The target, arsenate reductase from Rhodocytophaga: MDFNKDTVLIIYKGNSRSDKEGYGYASALKPHVHDIDVTKEPLTSTQIKEIADKLGVDVEALVDKESDIYKEEYTGMSFDASNWLNILSQKPGLLRTPIIFDGENGHIFESGRDVIKYGTTQKGM

The starting design, a 66-residue minibinder: SREDKIEKLLDAAIKGARTARKYFDKLDEAKKKGASKEKIEKIEAIIAQIHKNTKGYVYQRIQLAQ

The site centered on a target helix running through R17, K20, E21, Y25 and A28, the loop at P31, and the strand from H32 to D35. The binder's first helix reached from the charged end of this site to the strand, while its second lay along target Y25, S27 and A28 and met the loop. All structures here were predicted, and every outcome came from scoring those modelled interfaces rather than from measurement.

## Round 1: H51L and K55Y

Changing the binder's H to L at position 51 and K to Y at position 55 sent computed binding sharply down. Both original residues rested on target A28, and H51 also reached target K30 and P31. The variant could not be placed reliably, so neither mutation could be singled out.

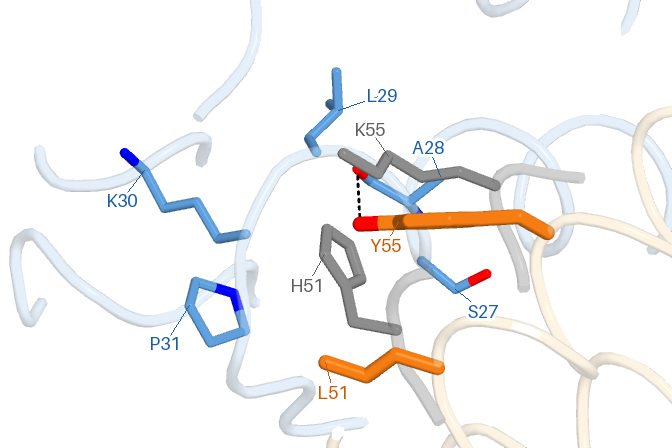
H51L and K55Y near target A28, K30 and P31, with old side chains gray, new ones orange and target residues blue. Here and below, any dashes link polar atoms that lie close in one sampled model; the text goes by what most predictions agree on, which may be fewer bonds.

## Round 2: R18W and R21L

R to W at position 18 with R to L at position 21 was far inferior by the score. Binder R18 had formed a salt bridge with target D35 and a hydrogen bond with Y12, while binder R21 hydrogen-bonded to target H34. Losing these polar links may explain why no dependable binding mode emerged.

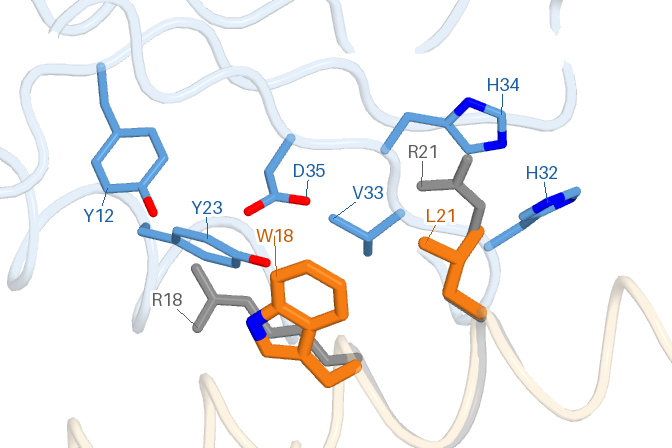
R18W and R21L, overlaid on the earlier pose, near target Y12, H34 and D35.

## Round 3: H51F

On its own, H to F at position 51 was predicted to diminish binding greatly. Phenylalanine offered target A28, K30 and P31 another ring, but a larger one without histidine's polar nitrogens. Either difference could have mattered, and the modelled complex was too uncertain to tell.

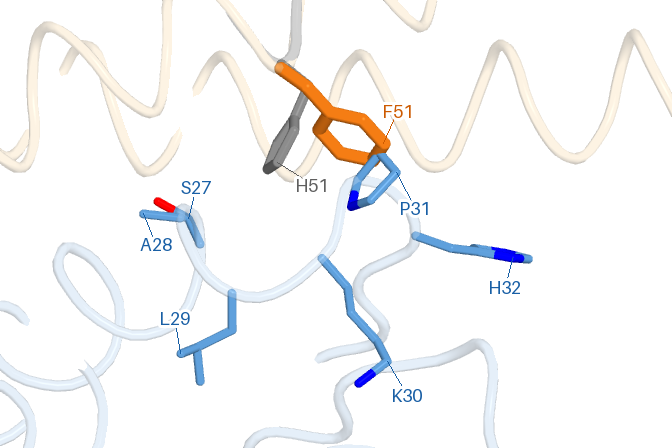
H51F, overlaid on the earlier pose, beside target A28, K30 and P31.

## Round 4: A17S and A65R

A to S at position 17 plus A to R at position 65 was computed to be strongly unfavorable. Binder A17 had sat against target V33, whereas A65 had no consistent partner. A hydroxyl may be unwelcome beside valine, but without a trustworthy pose the arginine could not be ruled out.

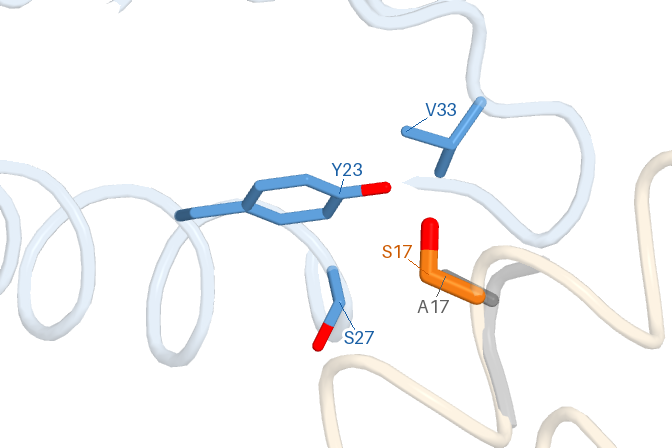
A17S, overlaid on the earlier pose, near target Y23, S27 and V33.

## Round 5: F24Q

With F to Q at position 24, computed binding went down steeply. The binder's phenyl ring had covered target P31 and H32, and proline and histidine both make good partners for an aromatic face. Flexible, polar glutamine probably could not replace that surface, and the binder's placement became uncertain.

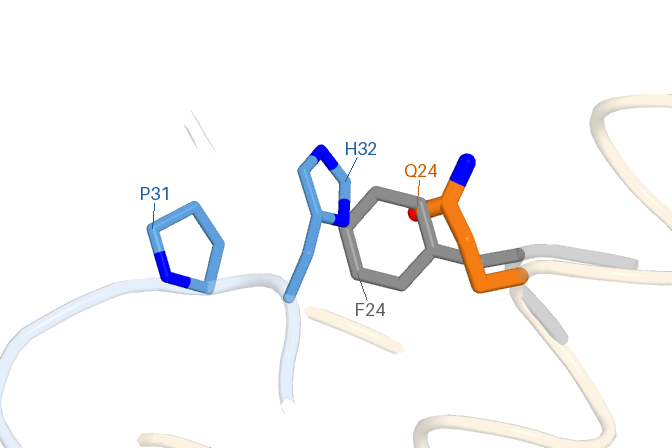
F24Q beside target P31 and H32.

## Round 6: R18H and A20L

Pairing R to H at position 18 with A to L at position 20 proved much inferior by the score. No convincing complex was predicted. Histidine, shorter and mostly neutral, was unlikely to keep arginine's salt bridge to target D35. Leucine also added bulk where binder A20 had only grazed target P31.

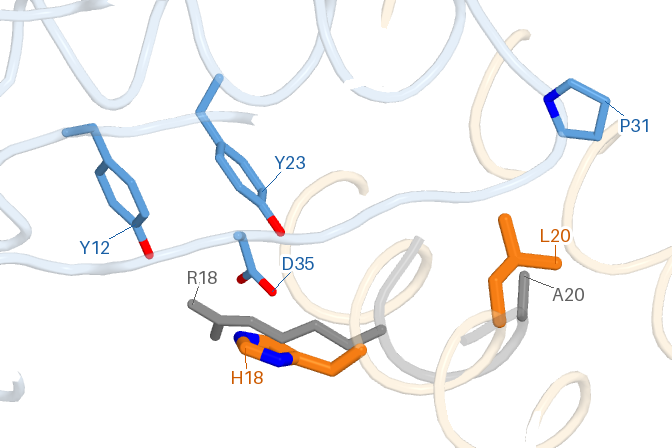
R18H and A20L with target Y12, P31 and D35.

## Round 7: I14Q and R18Y

I to Q at position 14 and R to Y at position 18 together drove computed binding far down. Binder I14 had nestled against target K20 and Y23. The pair thus gave up both a hydrophobic side chain and the charge facing target D35, and either loss might have unsettled the pose.

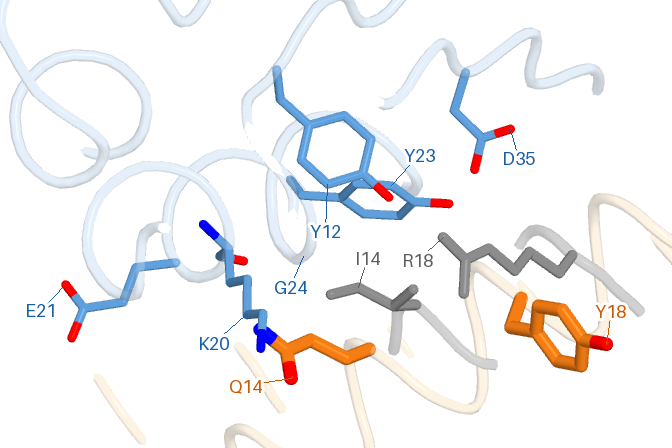
I14Q and R18Y among target Y12, K20, Y23 and D35.

## Round 8: A17K and R18K

A to K at position 17 with R to K at position 18 was predicted to diminish binding severely, leaving the starting design as the running best. The variant had no reliable placement. Lysine may have been too long for alanine's spot against target V33. At position 18 it kept the charge but lacked the forked tip that lets arginine engage both target Y12 and D35.

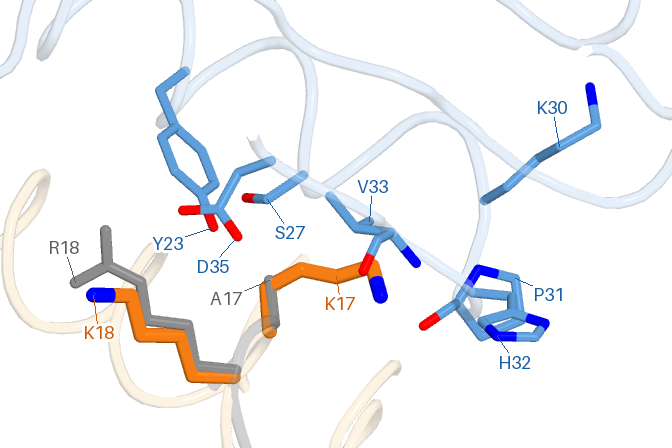
A17K and R18K, overlaid on the earlier pose, near target Y23, V33 and D35.

## Round 9: A20D and K55V

After A to D at position 20 and K to V at position 55, computed binding went up, and both mutations entered the running best. The contacts offered little explanation: position 20 still only brushed target P31, and position 55 still leaned on target A28. Compact, nonpolar valine may suit that alanine better than lysine did, but neither mutation was tested alone.

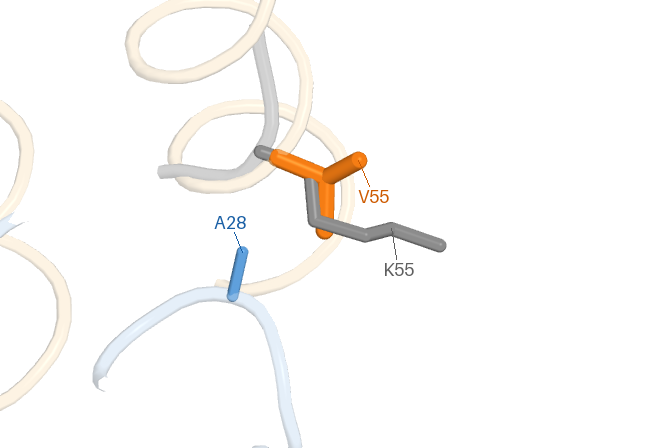
K55V beside target A28.

## Round 10: F24H

F to H at position 24 was computed to be highly unfavorable against the new running best. The binder no longer settled into a clear position. As with glutamine, a more polar side chain had replaced the one covering target P31 and H32, suggesting that a ring alone was insufficient and hydrophobicity mattered.

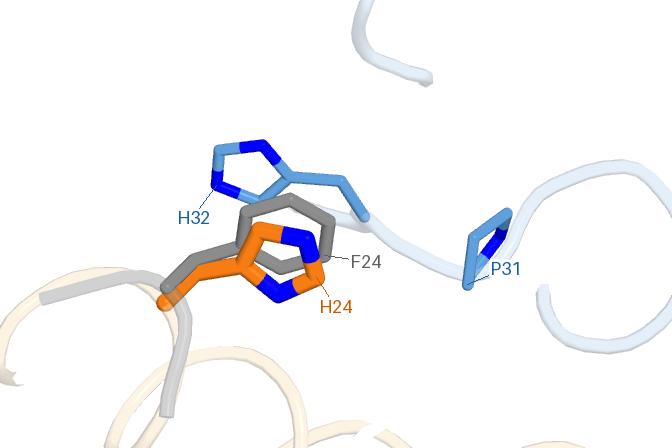
F24H next to target P31 and H32.

## Round 11: T54I

Mutating T to I at position 54 brought computed binding down by a wide margin. Threonine had lain against target S27. Isoleucine is similarly branched but larger and without a hydroxyl, so it may have crowded that small polar neighbor, though no firm pose was available to check.

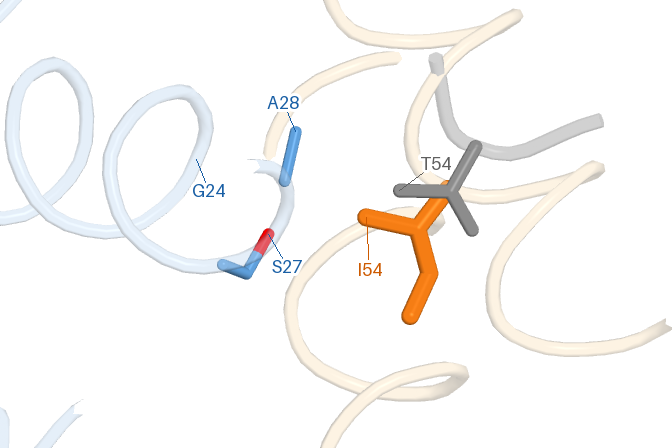
T54I near target G24, S27 and A28.

## Round 12: R61M

R to M at position 61 was predicted to boost binding and was carried forward. Methionine gave up a salt bridge with target E21 but stayed against Y25, and binder L10 gained contact with target R17. In the starting model, the arginine had also been near target R113. A neutral side chain may therefore have suited the tyrosine while avoiding repulsion between positive charges.

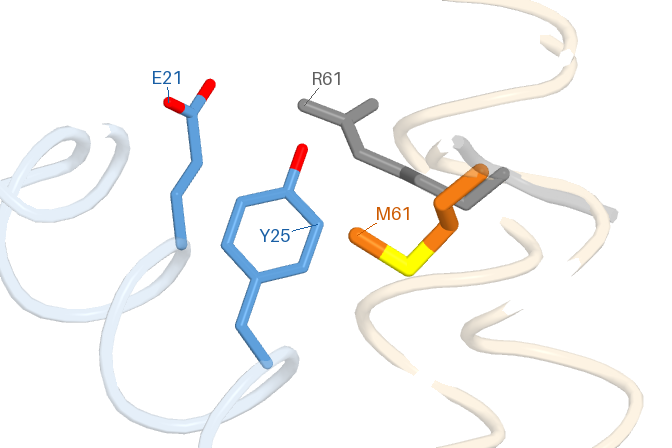
R61M with target E21 and Y25.

## Round 13: F24Q and H51R

Combining F to Q at position 24 with H to R at position 51 gave a design far inferior by the score. Binder R51 hydrogen-bonded to the backbone of target S27, A28 and K30, but binder Q24 lost target P31, retaining only H32.

Contacts shifted elsewhere too. Binder R21 gained a salt bridge to target D35, for example, while binder A17 and T54 parted from target V33 and S27. The new polar bonds apparently did not repay the lost packing.

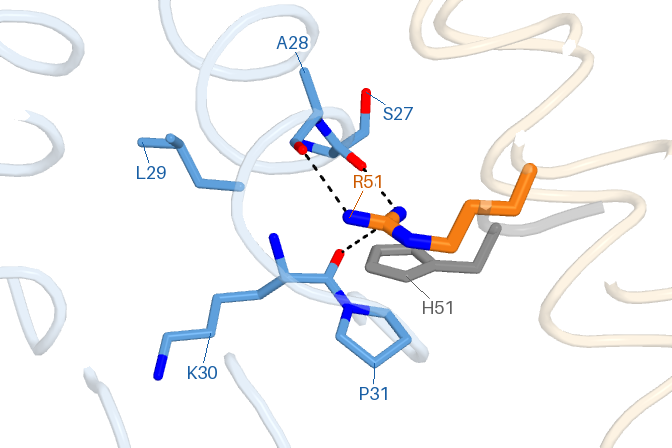
H51R alongside target S27, A28, K30 and P31.

## Round 14: E7M and A65Q

E to M at position 7 and A to Q at position 65 left computed binding essentially unchanged, and neither was kept. Position 7 traded its salt bridge with target R17 for simple packing, and binder Q65 formed a hydrogen bond to target Y25. Binder I47 picked up target P31 as binder L10 let go of target R17, so gains and losses may have cancelled.

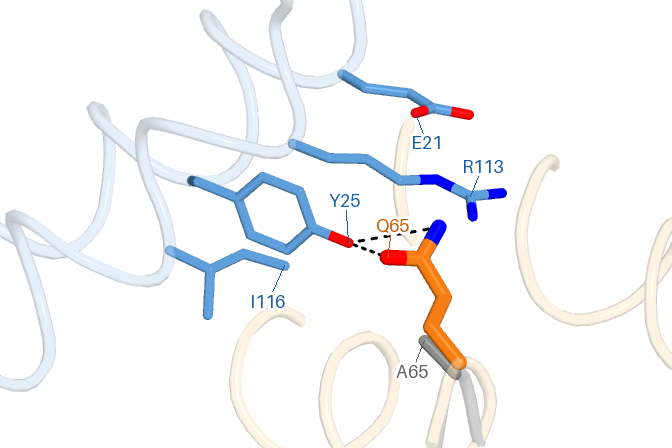
A65Q near target Y25, R113 and I116.

## Round 15: L10S and G16A

L to S at position 10 with G to A at position 16 was superior by the score and became the running best. Leucine had touched target R17, K20 and E21, whereas serine kept only K20. Binder R18 also lost a hydrogen bond to target Y23. In exchange, binder E3 and D4 formed salt bridges with target R113 and R17 respectively, and E3 added a backbone hydrogen bond with that same R17.

The smaller serine may have let the helix's acidic start approach the target. Alanine 16 made no lasting contact but could have steadied the helix, so the credit remained shared.

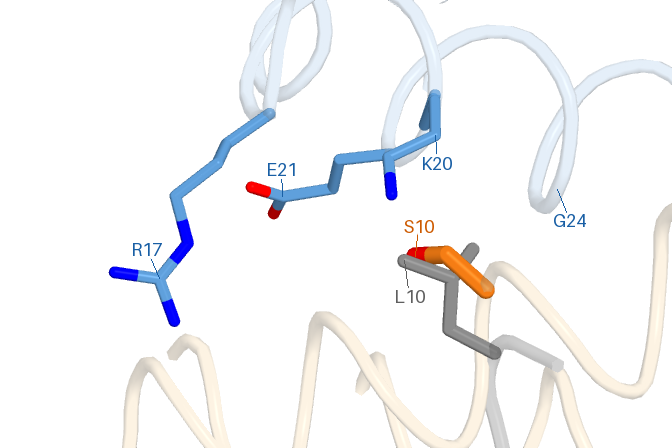
L10S among target R17, K20 and E21.

## Round 16: S10R and I62A

S to R at position 10 plus I to A at position 62 was computed to be very unfavorable and was dropped. No well-defined complex emerged. Arginine brought bulk and positive charge to a position facing target K20, while alanine removed the side chain that had spanned target Y25 and I116. Either could have been responsible.

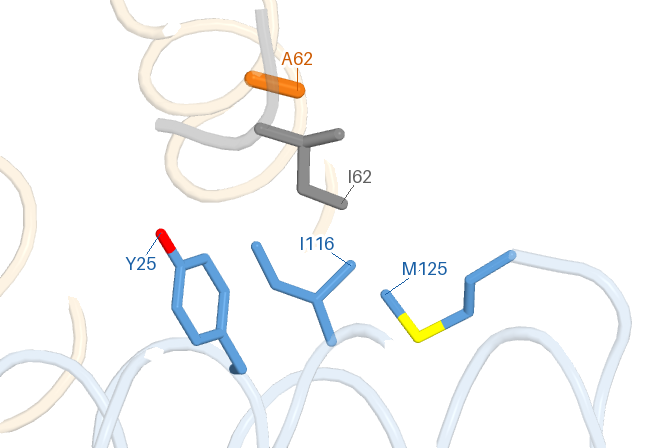
I62A, overlaid on the earlier pose, near target Y25, I116 and M125.

## What this target wants

The best design overall came from round 15: SREDKIEKLSDAAIKAARTDRKYFDKLDEAKKKGASKEKIEKIEAIIAQIHKNTVGYVYQMIQLAQ

It carried L10S, G16A, A20D, K55V and R61M, had a confidently predicted interface, and was far superior to the start by the score.

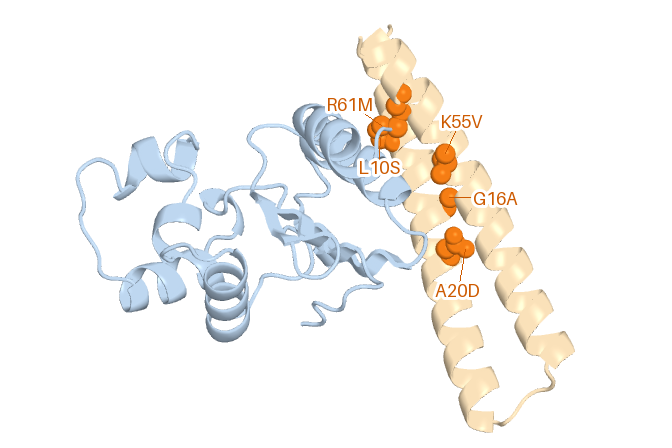
The final complex, with the target pale blue, the binder pale orange and side chains that differ from the start as orange spheres.

Along the target's strand and loop, the predictions favored the binder's original residues: R18 for target Y12 and D35, R21 for target H34, small A17 against target V33, and hydrophobic F24 over target P31 and H32. Single mutations gave the clearest warnings, against polar replacements for binder F24 and against larger, greasier ones for H51 and T54. Evidence for positions 17, 18 and 21 came only from paired mutations.

Along the target helix, the predictions favored nonpolar packing, with binder I14 on target K20 and Y23, binder V55 and V58 on target A28, and binder M61 and I62 around target Y25. Near the target's basic R17, K20 and R113, they favored a design with acidic residues at positions 3, 4, 7 and 11, a small side chain at 10, and no positive charge at 10 or 61. They did not reward extra hydrogen bonds when packing on the target's loop and strand was lost along the way.